Designing a minibinder against ATP synthase subunit F

The target is subunit F of an ATP synthase from Tissierellales, or possibly one domain of that protein. The binding site combines helices, strands and loops into a largely hydrophobic surface, with polar and charged residues among them.

The target sequence is: MISFAISRNRDVLRGLRLSGIDGVFCKDKNDLKTNFLETKEKKNIGLIILTEPDFNEIEEEVTKVKIKNSLPLIVTIPGINGLEDKNFILKYIKDSIGLKI

The starting design is a helical minibinder of 80 residues: SNDDILKLMYSAIALIAILKAGGPEALAEQVDGLDDDGLENILSVAEEFRKSGGLVDPEDVAAFMEEVREILAERKRRRQ

The two are predicted to dock like this:
């Protein structure tokens, strides 16, 4: 079983690659829809990852898959706006942990 | 760098979501290619999410951290 990400946000896709999650970049809503419809048919993909903004953009198509109650599972994660201000998070990390990178 | 921190944050959030949706086996498969330092960095970010309380459900974070610590412990046992 493989997880696969579909997003209009390159930074999200780059971050997910740290966990070994492959993905595809989409330039607009039509790309999102096309890639989702293709990906949902791939038998080796058990889990599709979408950000909340990407999910909202193609909600009708995604809901049709979720209703089937079968693979692939659909997981949503916050987009960049949902992670809050970078400065807020950096302040928490800077004072609390050592960075190994 | 700030870019590396953002990447770790997206990784942690995605892995927490994978655990919640697919269970411990899905998480273990996903992180099989990450070394111990990579997992420790992700744990550090997850602990900050737990302390912050607003970005990710603390119960989901706690479950995730427990699973990652068990993976690390198992790796240590296999090296002995």
């Amino acid at each position: 079983m493989i997880s696969f990400a579909i997003s209009r946000n390159r930074d999200v896709l780059r971050g997910l690659r740290l966990s070994g999650i492959d993905g595809v970049f989409c330039k607009d809503k039509n790309d999102l829809k096309t890639n989702f419809l293709e990906t949902k048919e791939k038998k080796n993909i058990g889990l599709i990852i979408l950000t909340e903004p990407d999910f909202n953009e193609i909600e009708e198509e995604v809901t049709k898959v979720k209703i089937k109650n079968s693979l692939p599972l659909i997981v949503t994660i916050p987009g960049i706006n949902g992670l809050e201000d970078k400065n807020f998070i950096l302040k928490y990390i800077k004072d609390s942990i050592g960075l190994k990178i | 760098s700030n870019d590396d921190i953002l990447k770790l944050m997206y990784s942690a959030i995605a892995l927490i979501a994978i655990l919640k949706a697919g269970g411990p086996e899905a998480l273990a498969e996903q992180v099989d290619g990450l070394d111990d330092d990579g997992l420790e960095n992700i744990l550090s970010v997850a602990e900050e999410f737990r302390k912050s309380g607003g970005l990710v459900d603390p119960e989901d974070v706690a479950a995730f951290m427990e699973e990652v610590r068990e993976i690390l412990a198992e790796r240590k046992r296999r090296r002995q």

All structures and outcomes here are computed rather than measured, with each effect judged by comparing predicted interfaces. Each variant is built on the best design so far, called the baseline, and compared with it. Substitutions always refer to the binder, whose first helix lies along the site while its second and third helices and loops add further contacts.

What happens when E40Q removes a negative charge from the third helix? Predicted binding is essentially unchanged, and the starting design remains the baseline. Binder E40 only grazes target K100, and the glutamine has no lasting contact with the target. Any attraction between those opposite charges seems to contribute little.

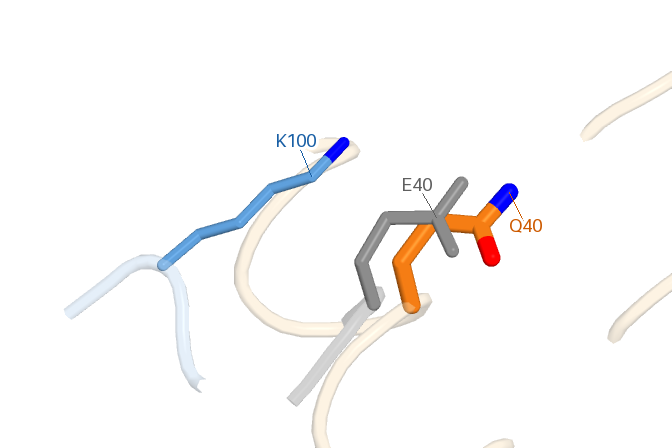
E40Q beside target K100, with the old side chain in gray, the new one in orange and the target in blue. Dashes in these pictures mark polar contacts in a single prediction; the discussion ignores those that don't recur across predictions.

How do K7A, S11I and Q30F fare together? This variant is a poorer predicted binder and is set aside. In the baseline, binder K7 rests against target R14, G15 and L18, and binder S11 hydrogen bonds to target S19. On the second helix, binder Q30 hydrogen bonds to target S3 and the backbone of S19 and G20, while touching I21. The variant cannot be placed reliably on the target. Losing polar partners is a plausible cause, but the three effects cannot be separated.

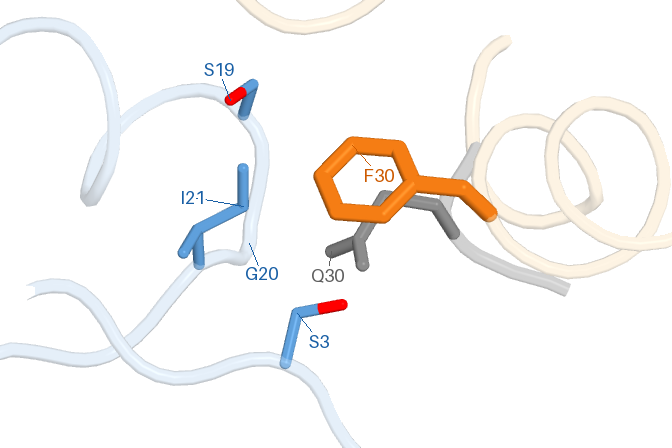
Q30F with target S3, S19, G20 and I21.

What does I13M do in the first helix? Predicted affinity increases greatly, and this becomes the baseline. The isoleucine touches target I77, whereas methionine reaches both I77 and P78. Binder A17 also gains contact with target V75, although binder I18 loses target I21. A longer, flexible, unbranched side chain probably follows this hydrophobic surface more closely.

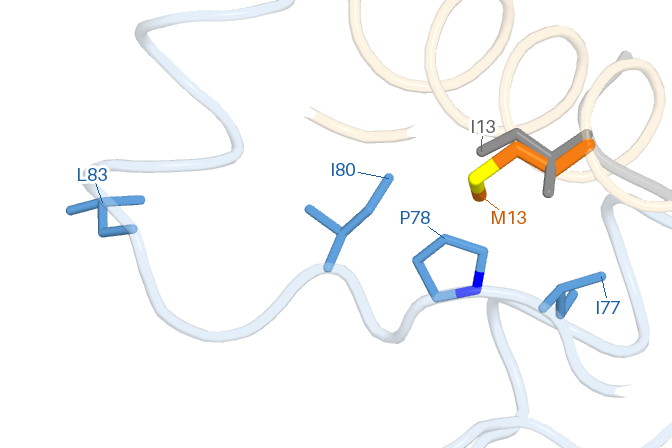
I13M with target I77, P78, I80 and L83.

What follows from combining S11A, V45L and E48D? The set is predicted to destabilize the complex severely and is dropped. Alanine removes the hydroxyl that bonds to target S19. In the third helix, aspartate shortens a side chain that lay against target I93, and leucine enlarges one with no consistent target contact. No dependable bound arrangement emerges, so it is unclear which substitution matters most.

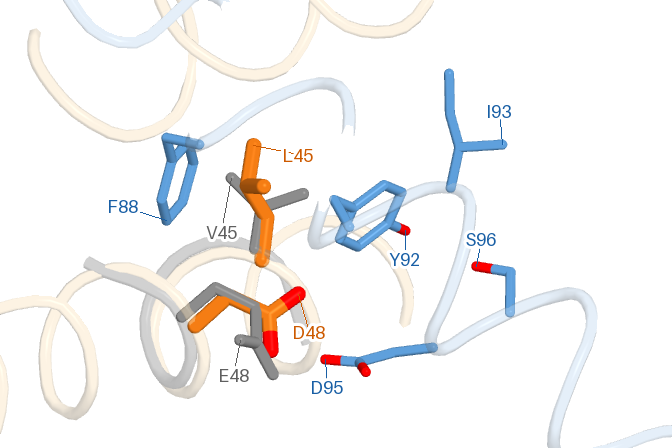
E48D and V45L with target F88, Y92, I93, D95 and S96.

How does the first helix respond to N2Y, M13V and I18L? The result is expected to be a much weaker binder, so the baseline stands. Before the change, binder N2 hydrogen bonds to target K94, binder M13 covers target I77 and P78, and binder I18 meets target L47 and I49. The new contacts are too uncertain to describe. Valine lacks the reach of methionine, which may be part of the problem, though the other substitutions could also contribute.

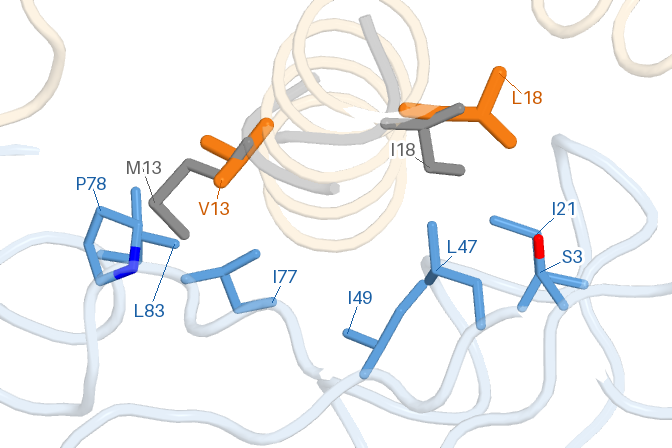
M13V and I18L with target S3, I21, L47, I49, I77, P78 and L83.

Does S52H make a difference in the third helix? Predicted affinity stays about level, and serine is retained. The serine has no regular partner on the target, and the larger histidine merely brushes target Y92, apparently too lightly to matter.

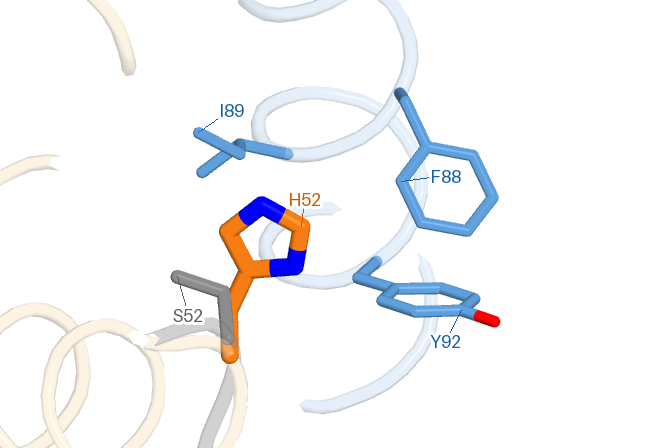
S52H with target F88, I89 and Y92.

What if L8F puts an aromatic ring on the first helix? Predicted binding is much the same, and the substitution is not kept. Leucine touches target L18, while phenylalanine spans target L18 and L99. Elsewhere, binder S11 gains a hydrogen bond to the backbone of target G15, but binder N2 loses its bond to target K94. Such gains and losses may offset each other.

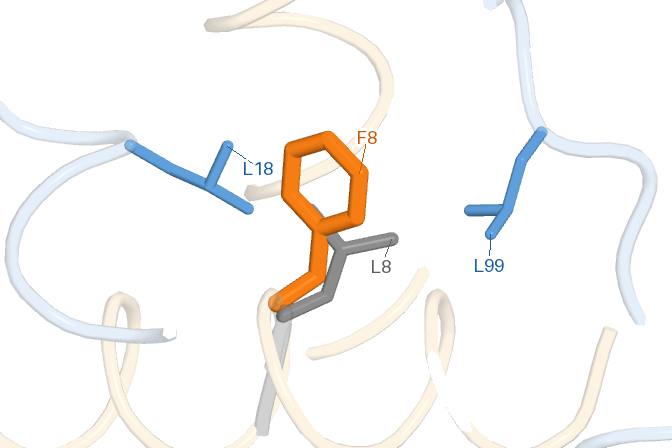
L8F with target L18 and L99.

What is the effect of trimming a first-helix side chain with I5V? The variant is an equally good predicted binder, near enough, leaving the baseline in place. Both residues contact target L90 and I93, with valine touching target K94 in place of L99. The shared hydrophobic packing seems to tolerate the loss of one carbon.

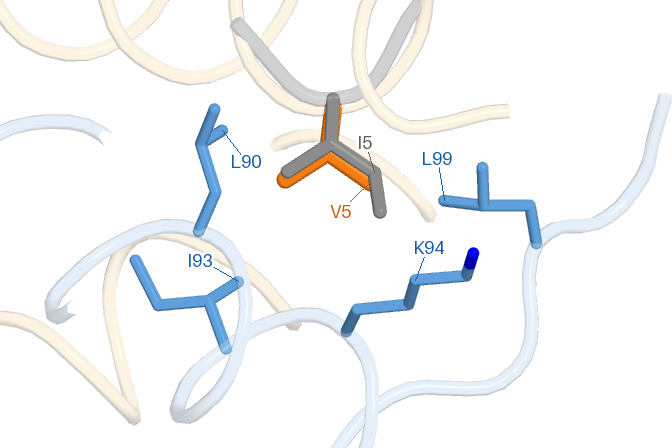
I5V with target L90, I93, K94 and L99.

How does D4L, near the start of the first helix, compare? It is predicted to stabilize the complex and joins I13M in the baseline. Aspartate only skims target I101, whereas leucine settles against target L99, a sensible partner for a nonpolar side chain. Binder S11 also gains a hydrogen bond to the backbone of target G15, and binder E40 meets target K100, while the bond from binder N2 to target K94 disappears. Those secondary changes also accompany L8F, so the leucine itself is the likelier source of the gain.

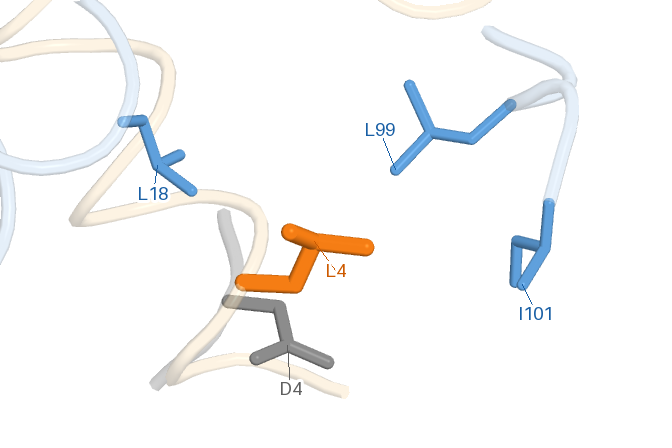
D4L with target L18, L99 and I101.

What do K7L, L8M and V45Y do as a group? Predicted binding is sharply reduced, and none is carried forward. Leucine at binder position 7 keeps the lysine's neighbors and adds target D11, but offers that acid no positive charge. Methionine at position 8 hardly reaches target L18, where leucine engaged both L18 and L99. The tyrosine finds no stable contact to replace the valine's faint one with target I97. Binder L4 also loses target L99, so looser packing on this patch may contribute.

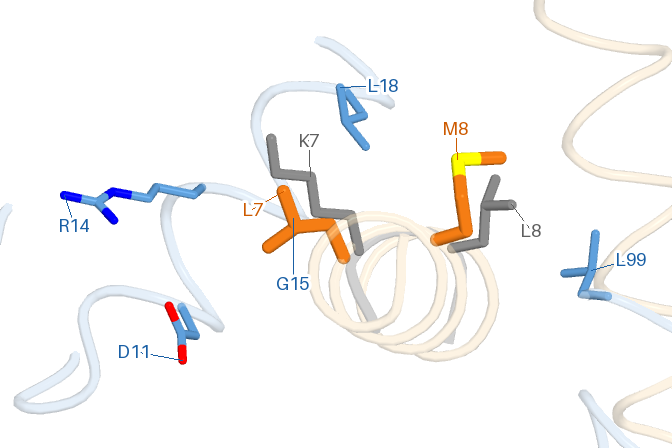
K7L and L8M with target D11, R14, G15, L18 and L99.

What comes of I42P in the third helix? Predicted affinity decreases steeply, and isoleucine stays. It has only a glancing contact with target S19, and proline has none that persists. Yet binder L4 and L8 both lose target L99, and binder S11 loses its bond to the backbone of target G15. Proline cannot donate a helical backbone hydrogen bond, so it probably disturbs the fold that positions the first helix.

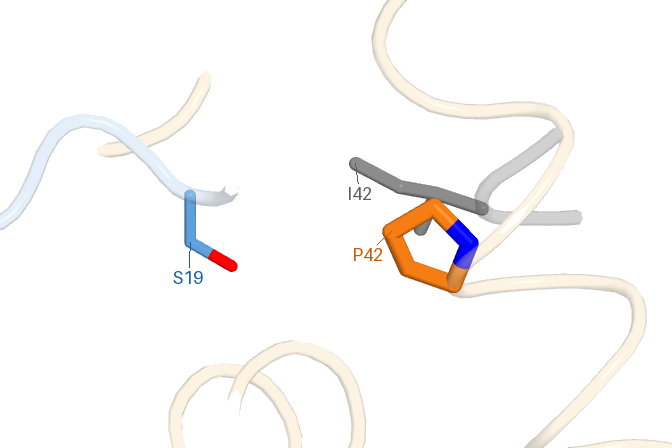
I42P with target S19.

And what about N41T, one position earlier? This is a far poorer predicted binder and is discarded. Binder N41 lies against target L99 and K100 and hydrogen bonds to the backbone of K100. Threonine maintains none of this. Binder L4 and L8 also lose target L99, and binder D37 loses target K100. The asparagine amide appears to hold the target's tail where other binder residues can reach it.

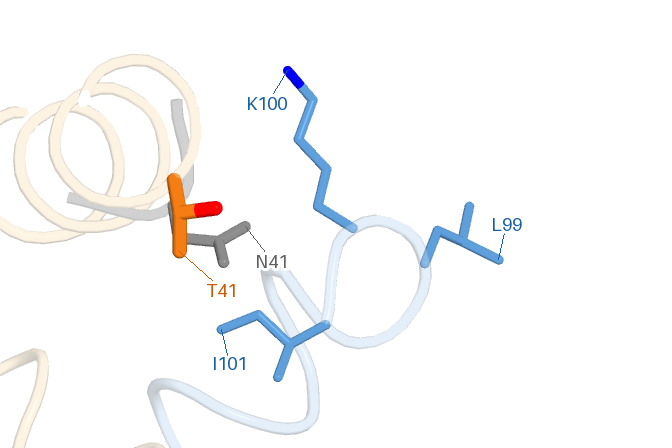
N41T with target L99, K100 and I101.

How does the second helix take Q30A? The variant is expected to be a weaker binder, so glutamine is kept. Binder Q30 hydrogen bonds to target S3 and the backbone of S19 and touches I21, while alanine scarcely reaches S19. Binder E29 picks up contact with target M1, but this apparently does not replace what the long polar side chain supplied.

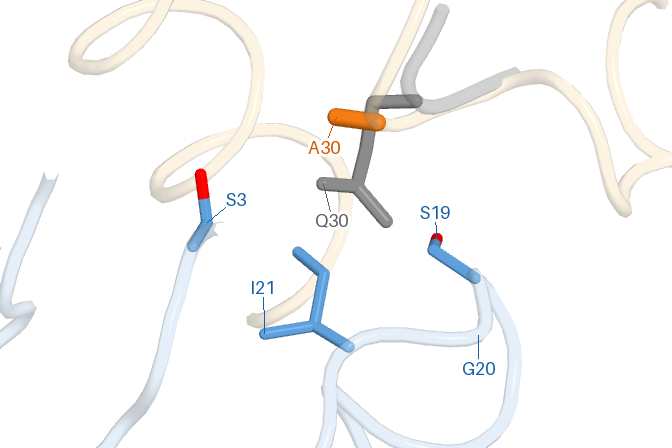
Q30A with target S3, S19, G20 and I21.

What happens with I5K and L6E in the first helix, plus G54I in a loop? Predicted binding is improved, and all three enter the baseline. Binder I5 had touched target L90, I93 and K94. The lysine keeps I93, hydrogen bonds to its backbone and forms a salt bridge with target D95. Glutamate at binder position 6 retains the leucine's contacts with target K86 and L90 and forms a salt bridge with K86, though it loses I80 and sits near the like charge of D11. Isoleucine reaches target I89 and Y92, where glycine had no lasting contact. Charge pairing and added packing could both help, but neither is tested alone.

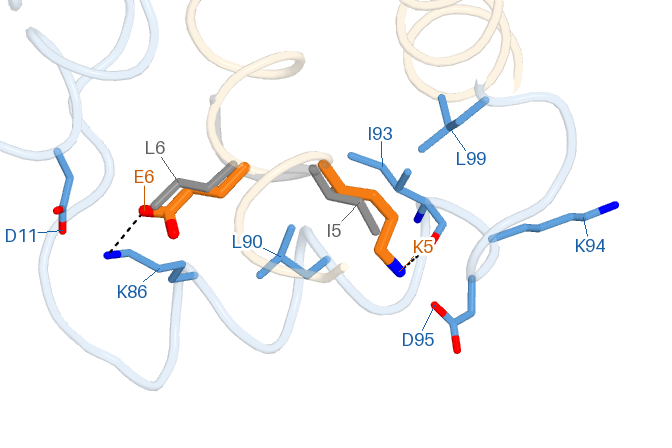
I5K and L6E with target D11, K86, L90, I93, K94, D95 and L99.

Does V45M alter the picture in the third helix? There is no clear change in predicted affinity, and valine remains. Either side chain rests on target I93, and with methionine present, binder K5 loses its packing against that residue. The extra length finds no new partner.

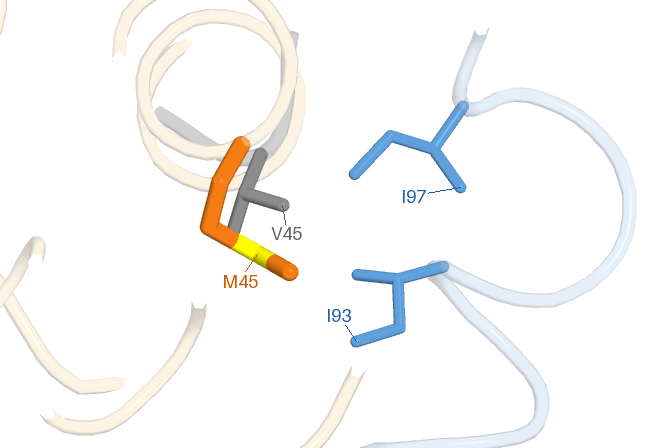
V45M with target I93 and I97.

What does exchanging one positive residue for another with K7R do? Predicted binding holds steady, so the baseline keeps lysine. Both side chains lie along target R14, G15 and L18, suggesting that either long, flexible stem suits this stretch of target helix.

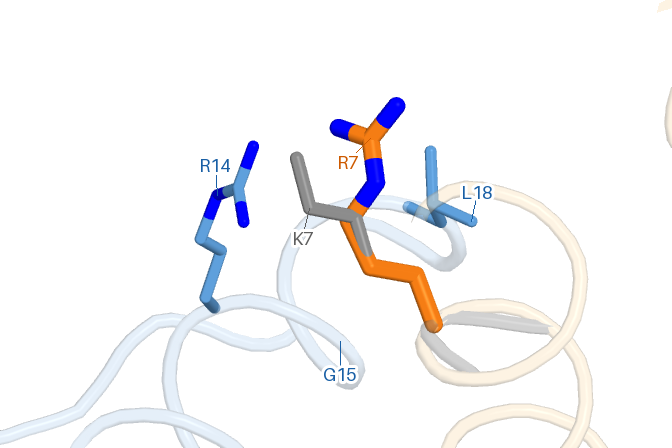
K7R with target R14, G15 and L18.

Where do M9L, Y10V and S52F lead? Together they are predicted to destabilize the complex greatly, and they are not adopted. Binder M9 had bridged target I80 and I93, but leucine only grazes target F88. Binder Y10 had covered target D11, V12, G15 and I80, while valine keeps V12 and G15 and adds L16. Phenylalanine extends the serine's contact with target Y92 to K91 and D95. The binder shifts, and its K5 and E6 lose packing against target I93 and K86, respectively. New contacts at the edge seemingly cannot make up for those lost along the first helix, although no single substitution can be blamed.

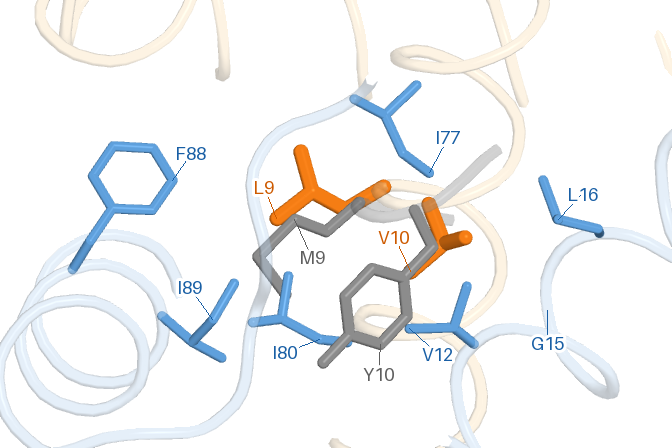
Y10V and M9L with target V12, G15, L16, I77, I80, F88 and I89.

How does M13Y compare with the methionine it replaces? It is expected to be a far weaker binder, and methionine stays. Tyrosine still touches target I77 and P78, but the binder moves on the target. Binder K5, L8 and D37 lose their packing against target I93, L99 and K100, respectively, despite a new hydrogen bond from binder S11 to the backbone of target S19. The bulky, rigid ring probably fits only by displacing the rest of the interface.

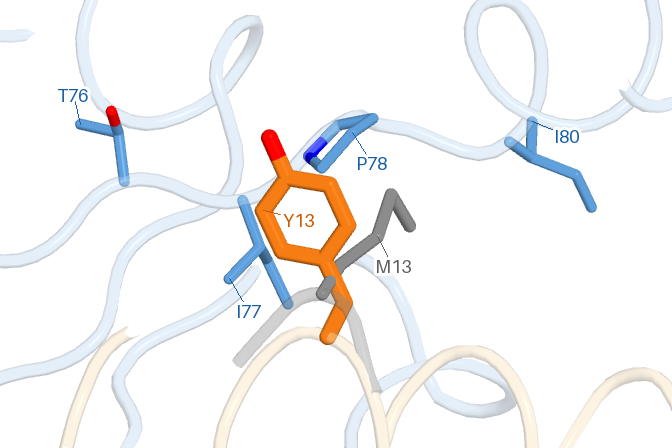
M13Y with target T76, I77, P78 and I80.

The best design overall carries D4L, I5K, L6E, I13M and G54I. It is a far better predicted binder than the starting design, and its interface is modelled with confidence.

Its sequence is: SNDLKEKLMYSAMALIAILKAGGPEALAEQVDGLDDDGLENILSVAEEFRKSGILVDPEDVAAFMEEVREILAERKRRRQ

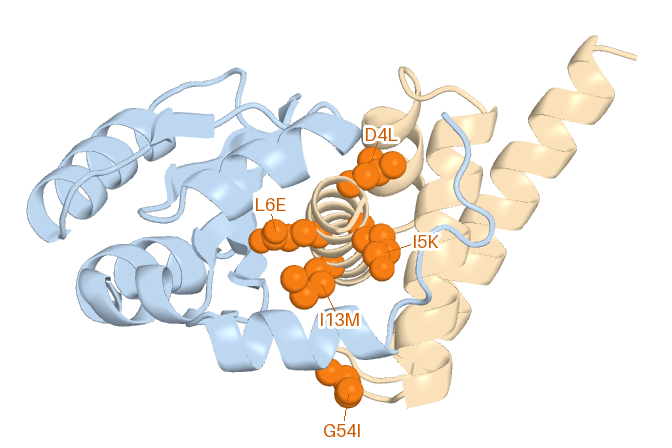
The final complex, with the target in pale blue, the binder in pale orange and the side chains that differ from the start as orange spheres.

For this target, the predictions favor a first helix with closely fitted hydrophobic side chains. Flexible methionine at binder position 13 suits target I77 and P78 much better than isoleucine or tyrosine. Leucine at binder position 4 suits target L99, and position 8 accepts leucine or phenylalanine beside it. Lysine and arginine serve equally at position 7. Binder M9, Y10 and the hydrogen-bonding S11 look worth preserving, although the evidence comes only from combined substitutions.

Around that helix, the predictions favor amide side chains at binder positions 30 and 41, with glutamine bonding to target S3 and the S19 backbone, and asparagine to the backbone of target K100. As a set, they also favor binder K5 and E6 opposite target D95 and K86, along with binder I54 against target I89 and Y92. The changes to avoid are shortening Q30, replacing the N41 amide with threonine, crowding position 13 with tyrosine, and putting proline into the third helix, even at a position that hardly meets the target.